Engineer: The target is an excisionase from Eubacteriales, and the binder is an 85-residue minibinder.

Target sequence: MTSYDIPYWKKYTLSIEEAASYFRIGEGKLRKLVSDNPNAEYLLWNGNRVQIKRTRFEKFIDTLSAI

Starting binder: PSLAEIKRARLRQLRAIRDTMRRKLKEVDDPWPKIKVKQLEEIIRELEEAPDDEYGPAAQEQIGEIAMNNLRAFLARVEALKAAQ

Modelled complex:
């Protein structure tokens, strides 16, 4: 089984493309967010490739909504 | 096995990788290996603090893959840094 067989909601990290689809955020906006906040806790860097920690990013979004 | 047993076994693996990386980190002076150790430490903390059902078997398998890939890249980088002395 490859990582492509796993539903996004079961994954620990998502690629930018996967995160854009899952969270319904434009890829460009998501890449800008990453560029502006490269040390954010919801990021995992794999070489030049950034991945989004699904659960951490959900909590980050929820925090913004709570205000 | 139960979700708690799966998590306990994964944490044992991750902690062993972390300890290996911490020992090797002392042999070099470079930001990149430090960042990789911190990334693994954050993953371990996330798994330790989460409810046992937060990260299911598929997520934990992905975590194991990330940790092993990071270890391989880390060891290669440390070897390269030492060769550049």
């Amino acid at each position: 089984m490859t990582s492509y067989d796993i539903p996004y909601w079961k994954k620990y990290t998502l690629s930018i493309e996967e995160a854009a689809s899952y969270f319904r955020i434009g890829e460009g906006k998501l890449r800008k967010l990453v560029s502006d906040n490269p040390n954010a806790e919801y990021l995992l860097w794999n070489g030049n490739r950034v991945q989004i920690k699904r659960t951490r990013f959900e909590k980050f979004i929820d925090t913004l909504s709570a205000i | 096995p139960s979700l708690a047993e799966i998590k306990r076994a994964r944490l044992r693996q991750l902690r062993a990788i972390r300890d290996t990386m911490r020992r090797k980190l002392k042999e070099v002076d470079d930001p990149w290996p430090k960042i990789k150790v911190k990334q693994l430490e954050e993953i371990i903390r996330e798994l330790e603090e989460a409810p046992d059902d937060e990260y299911g078997p598929a997520a934990q398998e992905q975590i194991g893959e990330i940790a092993m890939n990071n270890l391989r890249a880390f060891l290669a980088r440390v070897e390269a840094l030492k060769a550049a002395q």

Where does the binder sit?

Analyst: Its second and third helices cover target Tyr12 and the strand carrying Leu44 and Trp45, next to the target's positively charged Lys53 and Arg56. All structures and outcomes here are computed predictions, not measurements.

Engineer: Would mutating binder Ile43 to Gln and Ala58 to Ser hurt its grip?

Analyst: Yes, predicted binding weakens greatly, and no reliable pose emerges. Ile43 rests against target Tyr12, and Ala58 against target Ile6. Polar replacements may suit these greasy contacts poorly, though neither mutation is isolated.

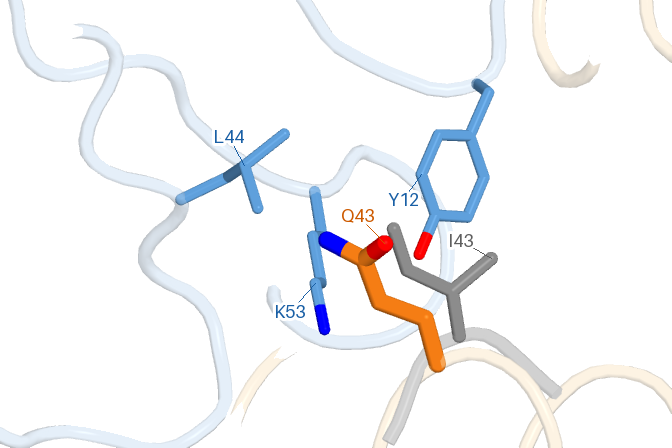
Ile43 to Gln is overlaid on the earlier pose, with the old side chain gray, the new one orange, and target Tyr12, Leu44 and Lys53 blue. Throughout, dashed lines are the polar contacts of just the one model drawn; the discussion ignores those that don't recur across predictions.

Engineer: How would binding shift with Gln39 to Asn?

Analyst: It would probably strengthen, so this becomes the working design. The shorter amide loses a hydrogen bond to the target's Trp45 backbone and only grazes its Leu44. However, binder Lys36, Ile43 and Ile66 gain contacts with target Gly47, Leu44 and Asn46, respectively, which may compensate.

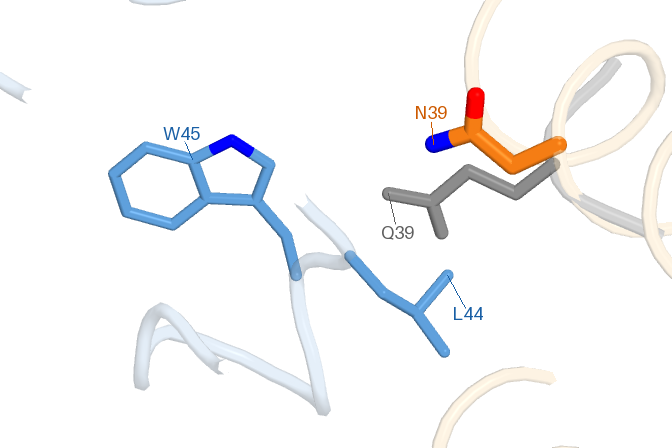
Gln39 to Asn is shown beside target Leu44 and Trp45.

Engineer: With Asn70 to Thr, does the binder become less sticky?

Analyst: Yes, far less sticky in the prediction. Asn70 hydrogen-bonds to the target backbone at Trp45 and Gly47. Threonine makes no lasting contact, and binder Lys36 loses its bonds to the same stretch. The branched side chain probably cannot reproduce the amide's geometry.

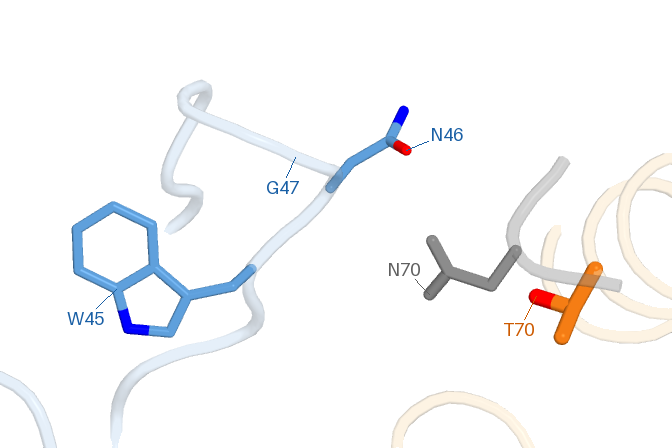
Asn70 to Thr appears with target Trp45, Asn46 and Gly47.

Engineer: Estimate whether Glu46 to Tyr with Gln62 to Leu improves, impairs or maintains binding.

Analyst: It likely impairs binding severely, leaving no dependable pose. Glu46 forms salt bridges with target Lys53 and Arg56, while Gln62 hydrogen-bonds to target Tyr12 and Thr13. Losing the charge, the amide or both could be responsible.

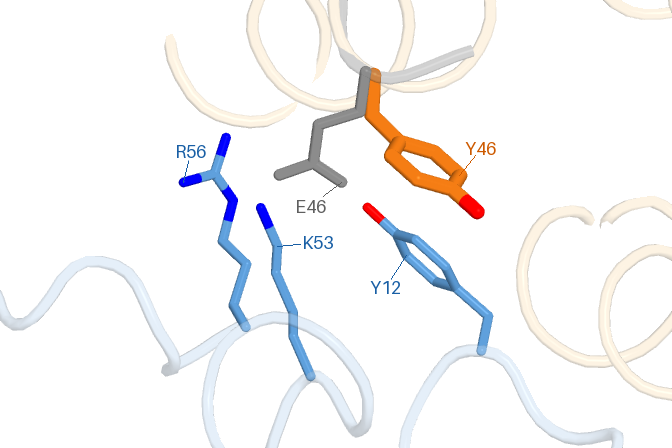
Glu46 to Tyr is overlaid on the earlier pose near target Tyr12, Lys53 and Arg56.

Engineer: Does Arg45 to Lys with Ala58 to Glu bind more strongly than the working design?

Analyst: No, modelled binding weakens sharply. Binder position 45 has no steady contact either way. Glu58 keeps the contact with target Ile6 and adds a salt bridge to target Lys10, but binder Lys36 loses its backbone bonds. That loss may outweigh the gains.

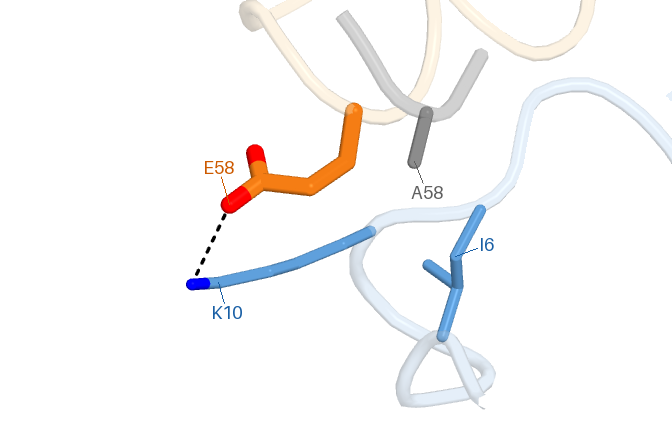
Ala58 to Glu is shown with target Ile6 and Lys10.

Engineer: Give a verdict on Lys36 to Ile with Asn69 to Ala: tighter, looser or the same?

Analyst: Much looser, as predicted. Lys36 bonds to the target's Trp45 and Gly47 backbone, and Asn69 to target Asn46. Neither replacement side chain can hydrogen-bond, and both lose contact, probably releasing this strand.

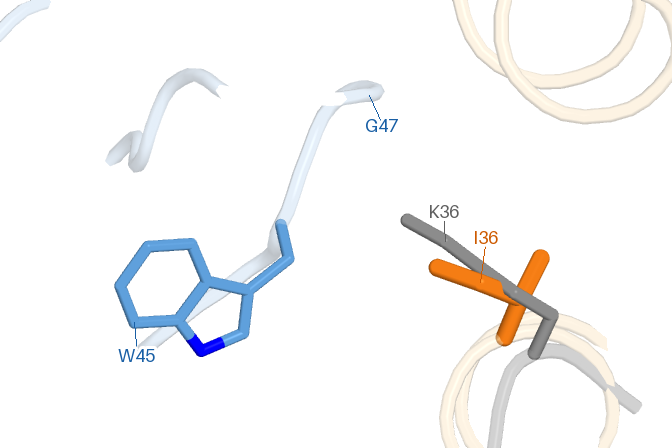
Lys36 to Ile appears beside target Trp45 and Gly47.

Engineer: Would Ile43 to Val with Ala58 to Glu hurt the grip?

Analyst: No, the predicted grip improves, and both mutations join the working design. The smaller Val43 still touches target Tyr12 and Leu44. Glu58 again pairs with target Lys10, now with binder Lys36's bonds intact. The salt bridge plausibly helps, but its earlier pairing shows that it guarantees no gain.

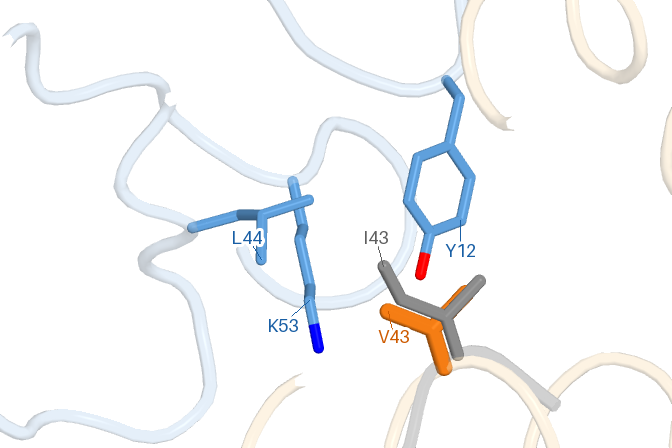
Ile43 to Val is shown among target Tyr12, Leu44 and Lys53.

Engineer: How would binding shift with Ile63 to Met and Asn69 to Gln?

Analyst: It would likely weaken greatly. Met63 retains the contact with target Tyr12, but the longer Gln69 merely brushes target Asn46 instead of bonding to it. Binder Lys36 also loses its backbone bonds, suggesting a disturbed polar network.

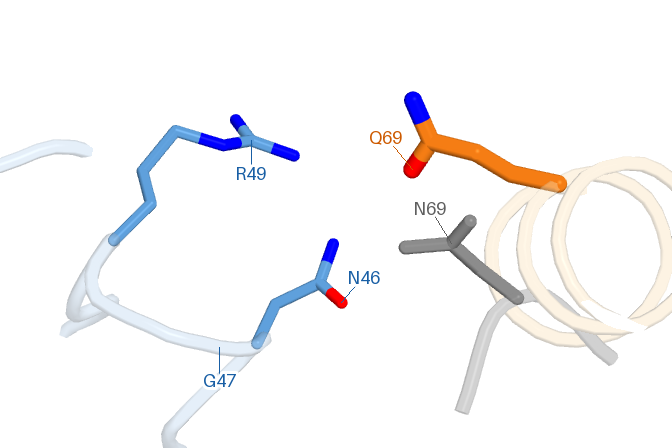
Asn69 to Gln appears with target Asn46, Gly47 and Arg49.

Engineer: Does Val43 to Phe make the binder less sticky?

Analyst: Yes, it is expected to be far less sticky, with no trustworthy pose. Valine lies against target Tyr12 and Leu44, where isoleucine also fits. An aromatic ring is probably too bulky.

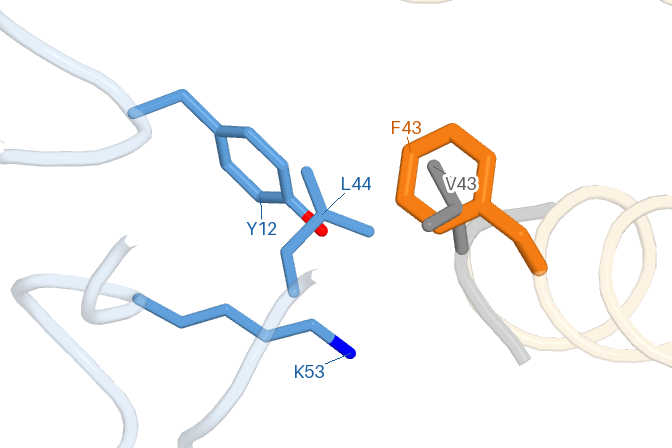
Val43 to Phe is shown near target Tyr12, Leu44 and Lys53.

Engineer: What is your estimate for Ile63 to Val with Ala67 to Val?

Analyst: This step likely impairs binding badly, and the binder's placement becomes uncertain. Ile63 leans on target Tyr12, while Ala67 has no stable target contact. Trimming the first may lose packing, or enlarging the second may crowd its neighbours.

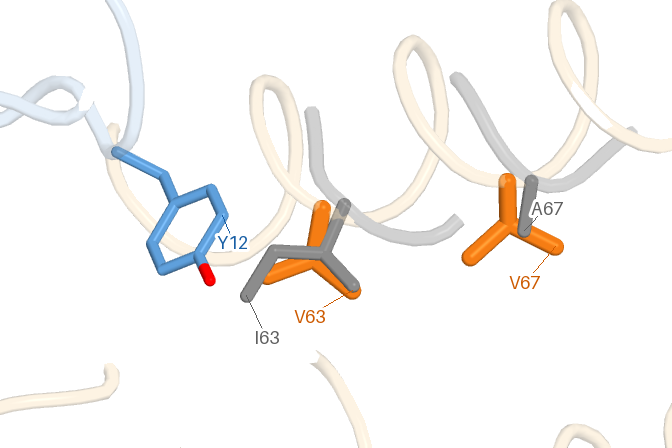
Ile63 to Val and Ala67 to Val are overlaid on the earlier pose by target Tyr12.

Engineer: Does Ala59 to Tyr bring stronger binding?

Analyst: No, computed binding is far weaker, without a convincing pose. Ala59 sits against target Tyr12, close enough for a backbone-to-backbone hydrogen bond with target Lys10. That probably leaves no room for a ring.

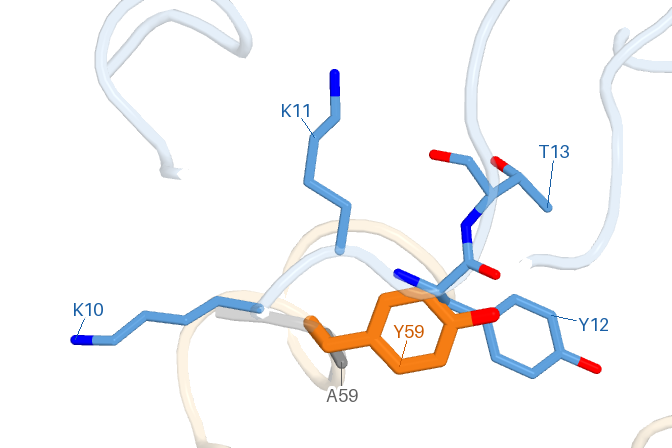
Ala59 to Tyr is overlaid on the earlier pose beside target Lys10 through Thr13.

Engineer: Lys36 to Glu with Ile66 to Val: tighter, looser or the same?

Analyst: Much looser in the model, with no reliable placement. The first mutation replaces a hydrogen-bond donor facing the target backbone with an acid. The second shortens a side chain touching target Leu44 and Asn46. Either could hurt.

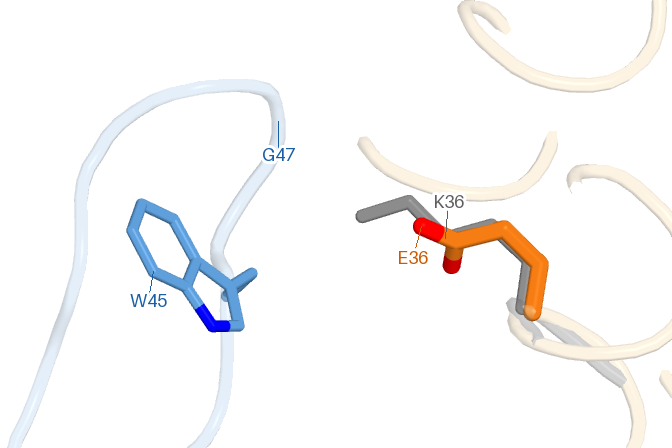
Lys36 to Glu is overlaid on the earlier pose near target Trp45 and Gly47.

Engineer: Would Gln62 to Trp hurt the grip?

Analyst: Yes, predicted binding drops steeply, and no clear pose remains. Gln62 fits against target Lys11, Tyr12 and Thr13, hydrogen-bonding to the latter two. Tryptophan probably neither fits there nor reproduces those bonds.

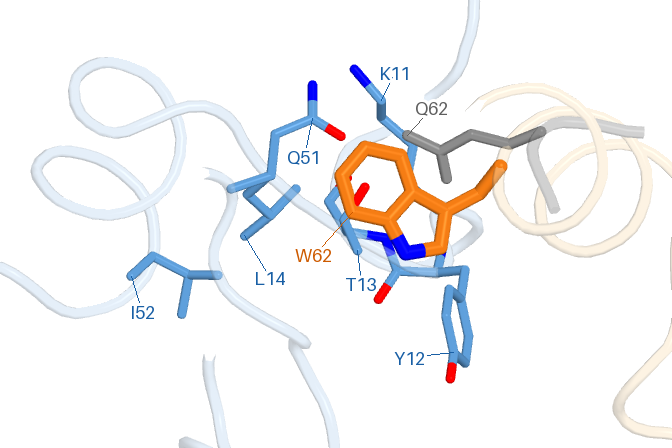
Gln62 to Trp is overlaid on the earlier pose near target Lys11, Tyr12, Thr13 and Gln51.

Engineer: How would binding shift with Ala59 to Tyr and Asn70 to Asp?

Analyst: It would likely weaken greatly, again without a dependable pose. Aspartate lacks the donor that Asn70 offers the target's Trp45 and Gly47 backbone. But Tyr59 alone is already very damaging, so aspartate's share is unknown.

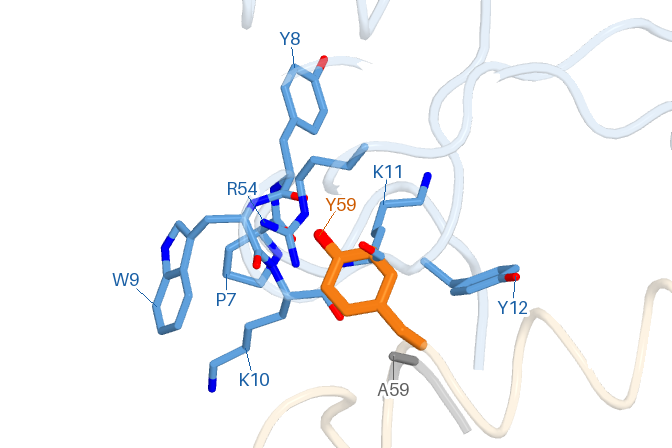
Ala59 to Tyr is overlaid on the earlier pose with target Pro7 through Tyr12 and Arg54.

Engineer: With Ile35 to Phe and Asn39 to Gln, is the binder less sticky?

Analyst: No, it is predicted to be stickier, and both mutations are kept. Phe35 reaches target Trp45, where isoleucine has no steady contact. The restored Gln39 touches target Leu44 and Trp45 and regains its backbone bond. Binder Trp32 gains a bond to target Asn48, while binder Val43 loses its contacts. Since asparagine fares better in the earlier step, the ring may drive this gain, but that is not isolated.

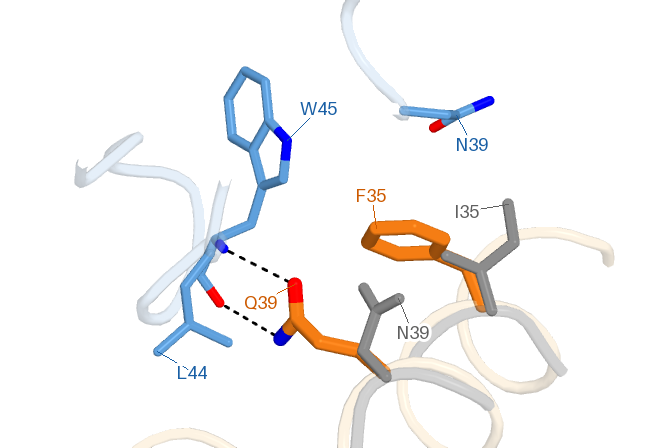
Ile35 to Phe and Asn39 to Gln appear with the target's Asn39, Leu44 and Trp45.

Engineer: Does Trp32 to His with Tyr55 to Phe improve, impair or maintain binding?

Analyst: It likely maintains it, and the working design stays. His32 loses the bond to target Asn48, while Phe55 preserves the packing against target Tyr12. That bond and the binder's Tyr55 hydroxyl both seem dispensable.

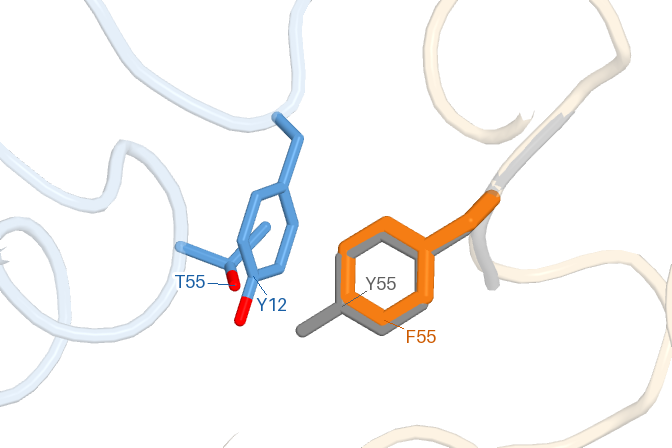
Tyr55 to Phe is shown beside target Tyr12 and Thr55.

Engineer: Does Glu42 to Asp with Ala50 to Ser bring stronger binding?

Analyst: No, predicted binding roughly matches the working design, so neither is kept. Neither position steadily touches the target before or after this step, which may explain the tolerance.

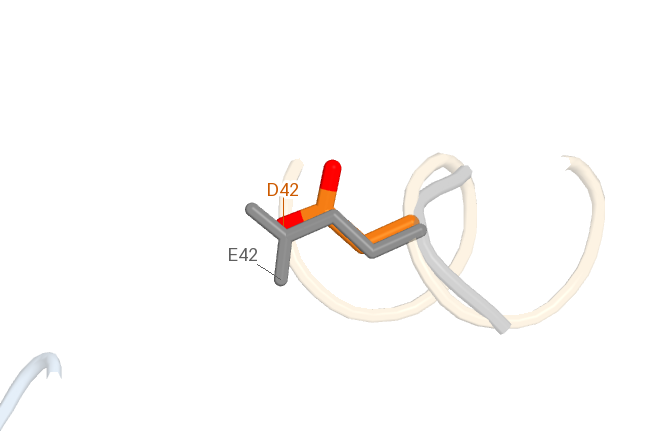
Glu42 to Asp is shown with no target residue close enough to draw.

Engineer: Which design is best overall?

Analyst: The one carrying Ile35 to Phe, Ile43 to Val and Ala58 to Glu, with Gln39 restored. It is predicted to bind far better than the start, with a confidently modelled interface.

Final binder: PSLAEIKRARLRQLRAIRDTMRRKLKEVDDPWPKFKVKQLEEVIRELEEAPDDEYGPEAQEQIGEIAMNNLRAFLARVEALKAAQ

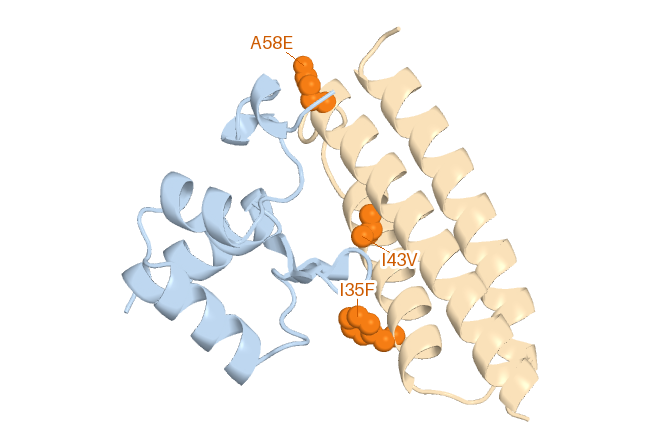
The whole complex shows the target in pale blue and the binder in pale orange, with side chains that differ from the start as orange spheres.

Engineer: What does this target want from a binder?

Analyst: The predictions favor compact packing around target Tyr12, from the binder's small Ala59, aliphatic Ile63 and aromatic position 55, with Gln62 supplying hydrogen bonds. Along target Leu44 to Gly47, they favor binder Lys36, Asn69 and Asn70 for hydrogen bonding, an amide at 39, and Phe35 and Ile66 for packing. Binder Glu46 and Glu58 complement target Lys53 and Lys10.

They disfavor large rings at binder positions 43, 59 and 62, where space seems tight, and changes that break the bonds from binder Lys36 and Asn70 to the target backbone.